Engineer: The target is a DUF3263-like protein from Pontimonas: MSPFAAGAVPPHDSDHTSSSALSDDDISLLECEREVWGAGAMKEQVVFERFGLSLPVYYQRLYRVCHSQAALEYDSALVHHILDTADQVTTQRLAKTLRREGR

The starting design is a nanobody: QVQLQESGGGLVQAGDSLRLSCAASGRTYLIQLMGWFRQAPGKEREFVAGIISGSDNTHYADFVKGRFTISRDNVKNTVYLQMNSLKPEDTAVYYCAADTGPPSDSDLVEFDYWGQGTQVTVSS

How does it sit?

Analyst: Every structure and outcome here is computed, and none is measured. Numbering is sequential along each chain, not by an antibody scheme.

The nanobody lies against the target's helices. In CDR1, Tyr29, Leu30 and Gln32 cover target Gln60, Tyr63 and Arg64, while Leu33 meets target Leu94. CDR2 touches target Asp87, Thr90 and Leu94, and framework Phe47 rests on target Leu98. CDR3 stretches from target Pro56 and Tyr59 to Arg100, with binder Asp99 forming a salt bridge to target Arg93.

Engineer: The first step makes two swaps in the binder, Gln32→Arg and Met34→Val. What happens?

Analyst: Gln32 lies against target Tyr63, and Met34 has no steady contact. The pair ranks better and becomes the working design. Arg32 keeps target Tyr63 and reaches Thr90, probably through its greater length. Binder Leu33 also gains target Thr90, while binder Tyr29 loses target Gln60 and binder Ser55 loses its hydrogen bond. Val34 makes no steady contact, but this step cannot divide the credit.

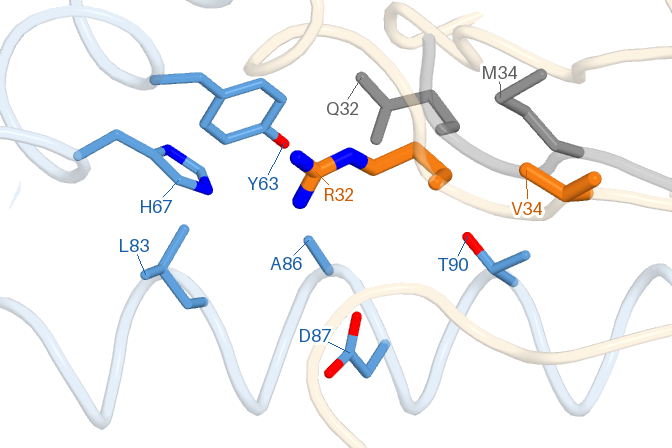
Gln32→Arg and Met34→Val near target Tyr63 and Thr90, with old side chains gray, new ones orange and target residues blue. In every panel, a dashed line is a polar contact in that particular model; the text goes by what most predictions agree on, which may be fewer bonds.

Engineer: What about His59→Phe in CDR2?

Analyst: His59 rests on target Leu94. Predicted binding is about the same, so histidine stays. Phenylalanine spreads across target Thr91, Leu94 and Leu98, which shows that wider contact need not improve a design.

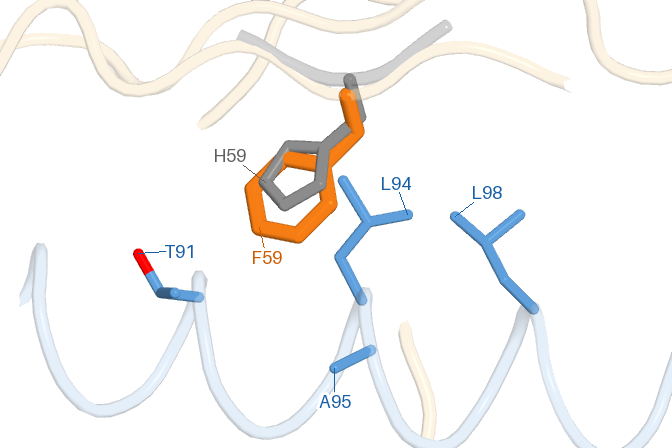
His59→Phe beside target Thr91, Leu94 and Leu98.

Engineer: And Gly54→Tyr, in the same loop?

Analyst: Gly54 makes a backbone hydrogen bond to target Asp87. The variant is predicted to bind more tightly, and Tyr54 is carried forward. It keeps that bond, packs against target Leu83 and Asp84, and hydrogen-bonds to target His80. Binder Ser55 regains its bond to target Asp87, and binder Phe47 picks up target Leu94. The ring probably covers surface that glycine leaves bare, while offering a polar tip.

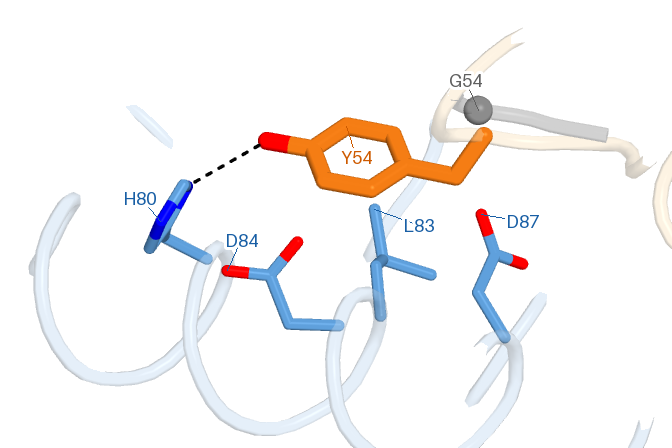
Gly54→Tyr with target His80, Leu83, Asp84 and Asp87.

Engineer: How do Arg32→Asp and Ile52→Tyr fare together?

Analyst: Arg32 touches target Tyr63 and Thr90, and Ile52, in CDR2, sits on target Asp87 and Thr90. This step ranks far worse and is dropped. No reliable pose emerges, so there are no contacts to read. An acid near target Asp87 or an oversized ring could each be responsible.

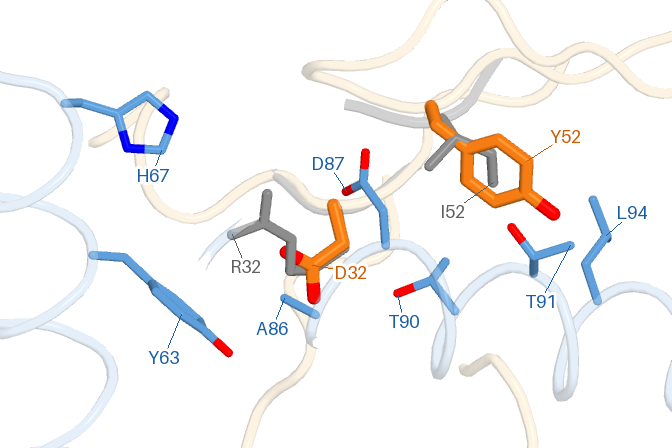
Arg32→Asp and Ile52→Tyr laid onto the earlier pose, near target Tyr63, Asp87 and Thr90.

Engineer: What does Ile52→Arg do alone?

Analyst: It replaces the same contact with target Asp87 and Thr90. Predicted binding is far weaker, so Ile52 stays. The nanobody cannot be placed with confidence. Although arginine could in principle pair with the aspartate, this spot may have no room for a long, charged chain.

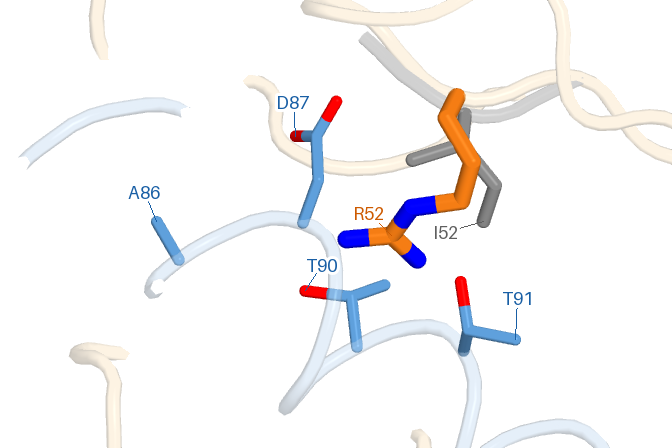
Ile52→Arg laid onto the earlier pose, beside target Asp87 and Thr90.

Engineer: Take Arg32→Ile with Asp99→Asn.

Analyst: Arg32 lies on target Tyr63 and Thr90, while Asp99 only grazes Thr90 in the working design. The modelled interaction gets much weaker, and neither swap is kept. The pose shifts, with Ile32 just brushing target Thr90 and Asn99 holding no steady contact. Lost reach at 32 is a plausible cause, but removing the CDR3 charge may also matter.

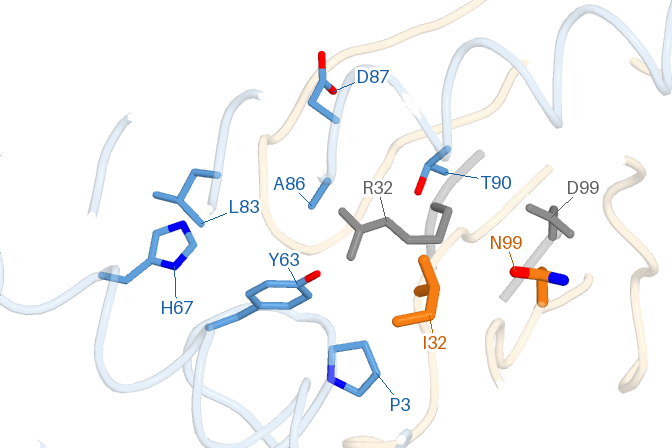
Arg32→Ile and Asp99→Asn with target Tyr63 and Thr90.

Engineer: And Ile52→Leu?

Analyst: Isoleucine's partners are still target Asp87 and Thr90. The ranking is essentially unchanged, and the working design keeps Ile52. Leucine touches the same residues, suggesting that an aliphatic chain of this size fits with either branching.

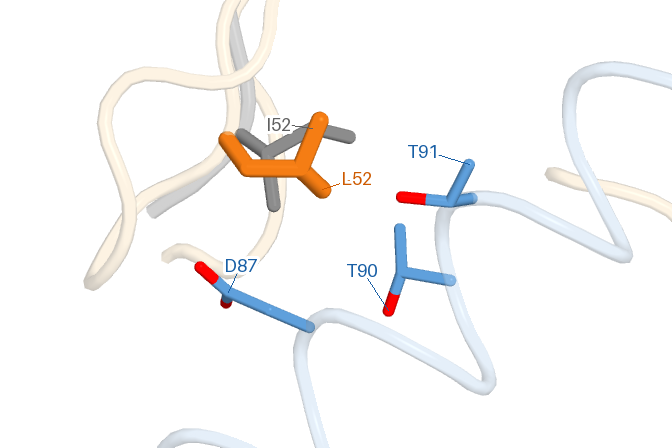
Ile52→Leu against target Asp87, Thr90 and Thr91.

Engineer: What comes of Tyr54→Trp?

Analyst: Tyr54 bonds to target His80 and Asp87 and lies on Leu83 and Asp84. The swap is expected to reduce affinity, so tyrosine stays. Tryptophan covers the same patch but trades the hydrogen bond to target His80 for one to Asp84, and binder Pro103 loses target Tyr63. The His80 bond may be the more useful one, or the larger ring may disturb the fit elsewhere.

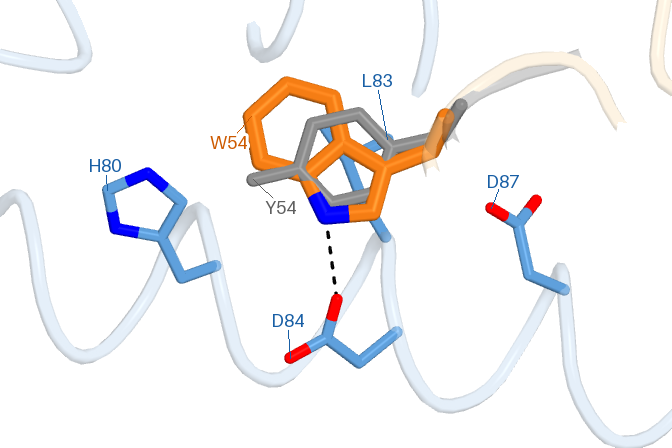
Tyr54→Trp among target His80, Leu83, Asp84 and Asp87.

Engineer: How about its neighbour, Ser53→Lys?

Analyst: Ser53 makes only glancing contact with target Asp87. Lysine ranks worse and is set aside. It skims target His67 and Asp87 without forming a salt bridge, and binder Pro103 comes off target Tyr63. The added charge seems to find no partner, though these contacts do not fully explain the decline.

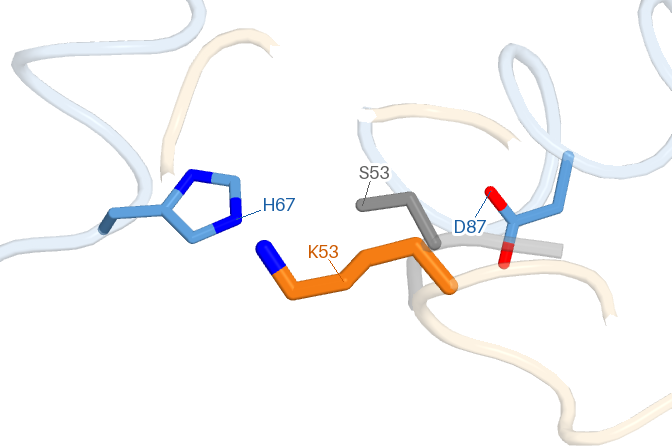
Ser53→Lys near target His67 and Asp87.

Engineer: What if Arg32→Gln restores the starting residue?

Analyst: Arg32 spans target Tyr63 and Thr90. With glutamine, the design is predicted to bind more weakly, so arginine remains. Gln32 touches only target Thr90, and binder Phe47 loses target Leu94. Because binder Val34 is unchanged, this step isolates a benefit from arginine, perhaps from its flat, charged end lying against the target's aromatic ring.

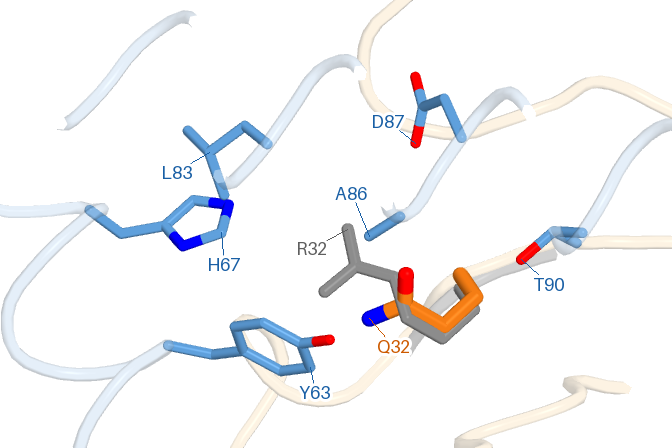
Arg32→Gln beside target Tyr63 and Thr90.

Engineer: The next step pairs Arg32→Thr with Val109→Asp.

Analyst: Arg32 has those same partners. Val109, in CDR3, nestles against target Arg93 and Leu94 and makes a backbone hydrogen bond to Thr97. The pair ranks far worse and is discarded. There is no trustworthy pose. Shortening residue 32 could hurt, as could putting a charge against a leucine, and the effects cannot be separated.

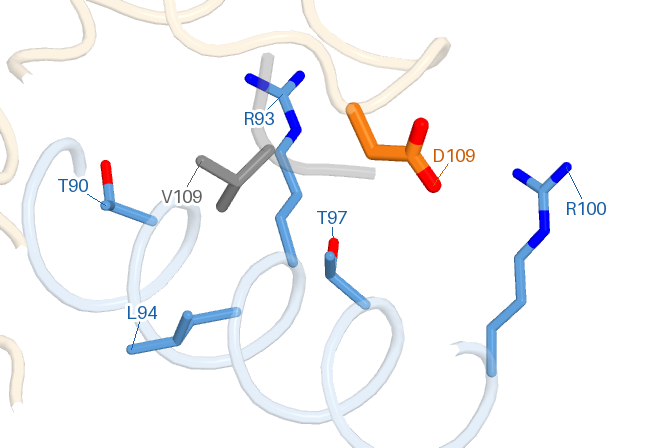
Val109→Asp laid onto the earlier pose, with target Arg93, Leu94 and Thr97.

Engineer: What about Ser55→Arg in CDR2?

Analyst: Ser55 hydrogen-bonds to target Asp87 through both side chain and backbone. The modelled interaction gets stronger, and Arg55 joins the working design. It keeps the backbone bond and forms a salt bridge with target Asp84, although binder Phe47 slips off target Leu94. The likely gain is a positive charge with enough reach to meet that acid.

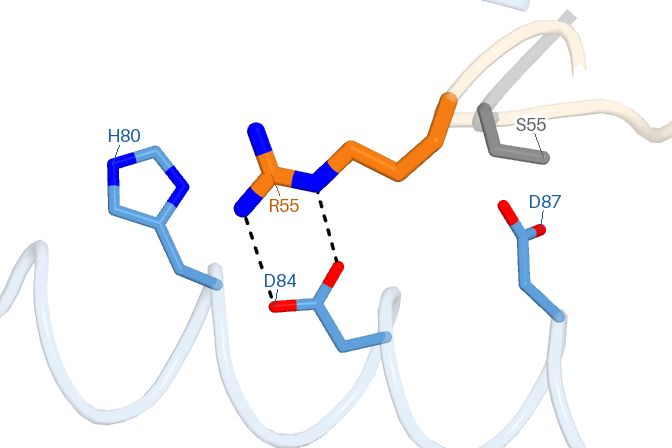
Ser55→Arg with target His80, Asp84 and Asp87.

Engineer: And Ile52→Phe?

Analyst: Ile52 still rests on target Asp87 and Thr90. This swap is expected to reduce affinity sharply and is not kept. Phenylalanine retains those contacts and adds target Thr91, while binder Phe47 regains target Leu94. The contacts do not explain the loss, though a rigid ring may strain a site suited to something smaller.

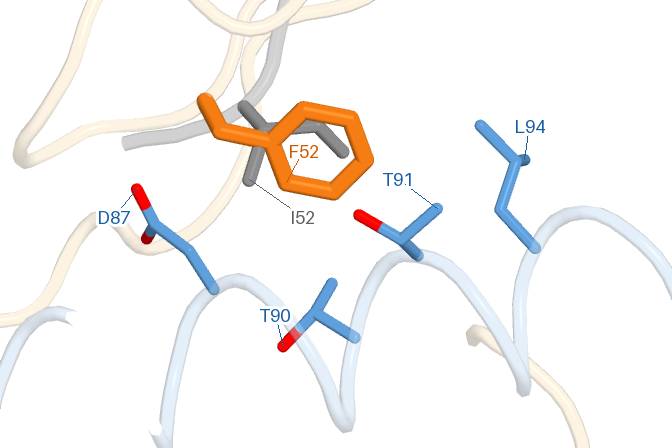
Ile52→Phe against target Asp87, Thr90 and Thr91.

Engineer: How does Tyr54→Asn do?

Analyst: Tyr54 now packs against target His80, Leu83 and Asp84, with its hydrogen bonds intact. Predicted binding is much weaker with asparagine, so Tyr54 stays. Asn54 engages only target Asp87. It is probably too short to cover the patch, and extra bonding to that aspartate does not appear to compensate.

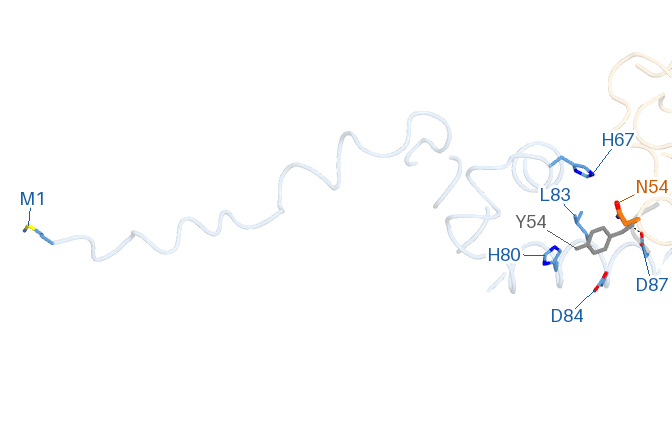
Tyr54→Asn near target His80, Leu83, Asp84 and Asp87.

Engineer: Over in CDR3, what does Leu108→Gln do?

Analyst: Leu108 lies along target Lys96, Thr97 and Arg100. The two versions rank about level, and leucine is retained. Glutamine touches only target Arg100 but hydrogen-bonds to it, so a polar interaction may offset the lost packing.

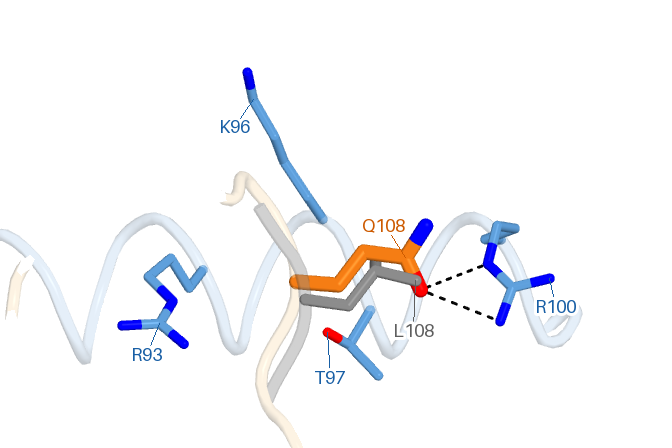
Leu108→Gln beside target Lys96, Thr97 and Arg100.

Engineer: What of Ile52→Gln with Val109→His?

Analyst: Ile52 meets target Asp87 and Thr90, and Val109 meets target Arg93, Leu94 and Thr97. The variant is predicted to bind far more weakly and is dropped. In a shifted pose, Gln52 hydrogen-bonds to target Thr90 and Thr91, while His109 touches only target Thr97. Binder Asp99 gains a salt bridge to target Arg93, but binder Ser106 loses its backbone bond there, and binder Leu108 leaves target Lys96 and Thr97. The new polar contacts apparently cannot replace the lost fit, and either swap could be the cause.

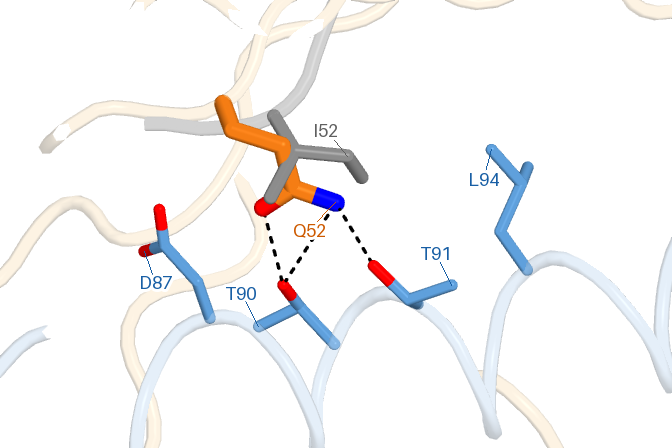
Ile52→Gln with target Asp87, Thr90 and Thr91.

Engineer: And Arg32→Gln together with Leu33→Val?

Analyst: Arg32 now lies on target Tyr63 and Ala86, and Leu33 on target Thr90 and Leu94. The result ranks far worse, leaving the working design unchanged. The pose moves, and both new residues touch only target Thr90. Binder Phe111 reaches target Leu94, but binder Pro103 loses target Tyr59 and Tyr63, and binder Tyr54 stops packing against target His80. Glutamine alone is already unfavorable in an earlier design, and the shorter valine may add to the cost.

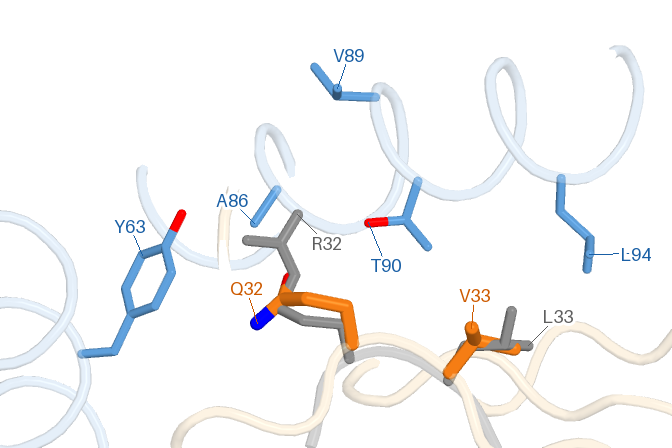
Arg32→Gln and Leu33→Val near target Tyr63, Ala86, Thr90 and Leu94.

Engineer: What happens with Leu30→Gly in CDR1?

Analyst: Leu30 leans on target Gln60. The modelled interaction gets weaker, so leucine stays. The nanobody shifts, and Gly30 only brushes target Phe4, Ala5 and Tyr63, while binder Phe47 gains target Leu94. Removing the side chain probably costs packing and may loosen the loop.

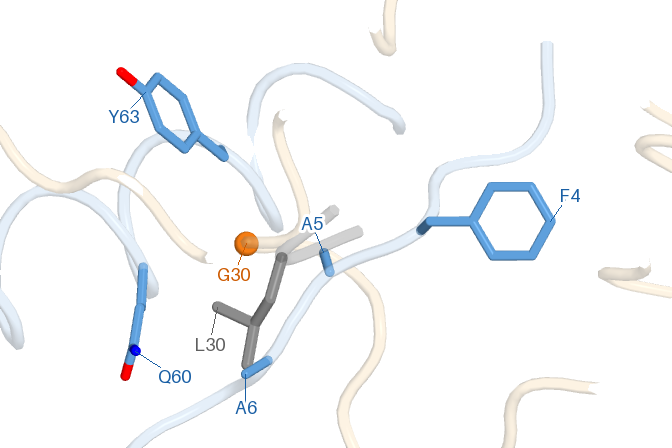
Leu30→Gly with target Phe4, Ala5, Gln60 and Tyr63.

Engineer: And Arg32→Tyr?

Analyst: Arg32 contacts target Tyr63 and Ala86. Predicted binding is far weaker, and the swap is rejected. Tyr32 keeps target Tyr63, but the pose changes. Binder Tyr54 leaves target His80 for His67, which binder Tyr29 loses, and binder Pro103 gains target Ala86 and Val89. A stiff ring at 32 seems to pull the other contacts out of register.

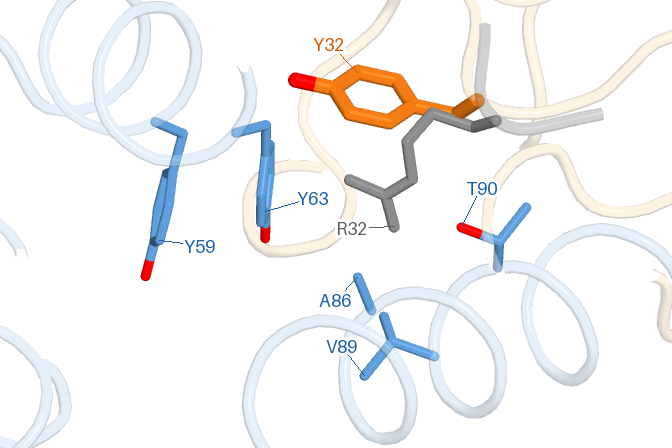
Arg32→Tyr beside target Tyr63, Ala86 and Val89.

Engineer: Which design comes out best overall?

Analyst: The one carrying Gln32→Arg, Met34→Val, Gly54→Tyr and Ser55→Arg. It ranks far better than the start, and its predicted interface is moderately confident.

Its sequence is: QVQLQESGGGLVQAGDSLRLSCAASGRTYLIRLVGWFRQAPGKEREFVAGIISYRDNTHYADFVKGRFTISRDNVKNTVYLQMNSLKPEDTAVYYCAADTGPPSDSDLVEFDYWGQGTQVTVSS

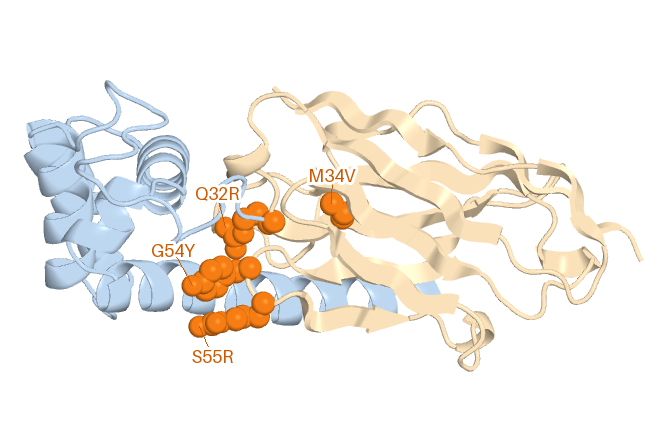
The whole final complex, with the target pale blue, the binder pale orange and side chains that differ from the start as orange spheres.

Engineer: So what does this target want from a binder?

Analyst: The predictions favor arginine at binder position 32, against target Tyr63 and Ala86. In CDR2 they favor tyrosine at 54, covering target Leu83 and Asp84 while bonding to His80, and arginine at 55, pairing with target Asp84. Binder position 52 suits a medium aliphatic chain, isoleucine or leucine, over target Asp87 and Thr90.

They also favor keeping binder Leu30 on target Gln60. Binder Leu33 and Val109 supply nonpolar packing around target Leu94, though the evidence for them comes from paired swaps, and the contribution of binder Val34 is never isolated. Binder Pro102, Pro103 and Asp107 extend the interface, the last through a salt bridge to target Lys96, but go untested. Binder positions 59 and 108 tolerate the alternatives tried.

The predictions disfavor aromatic rings or arginine at 52, shorter or aromatic residues at 32, tryptophan or small residues at 54, lysine at 53 and glycine at 30. Added contact or charge appears to help when it meets a suitable partner and leaves the overall pose intact.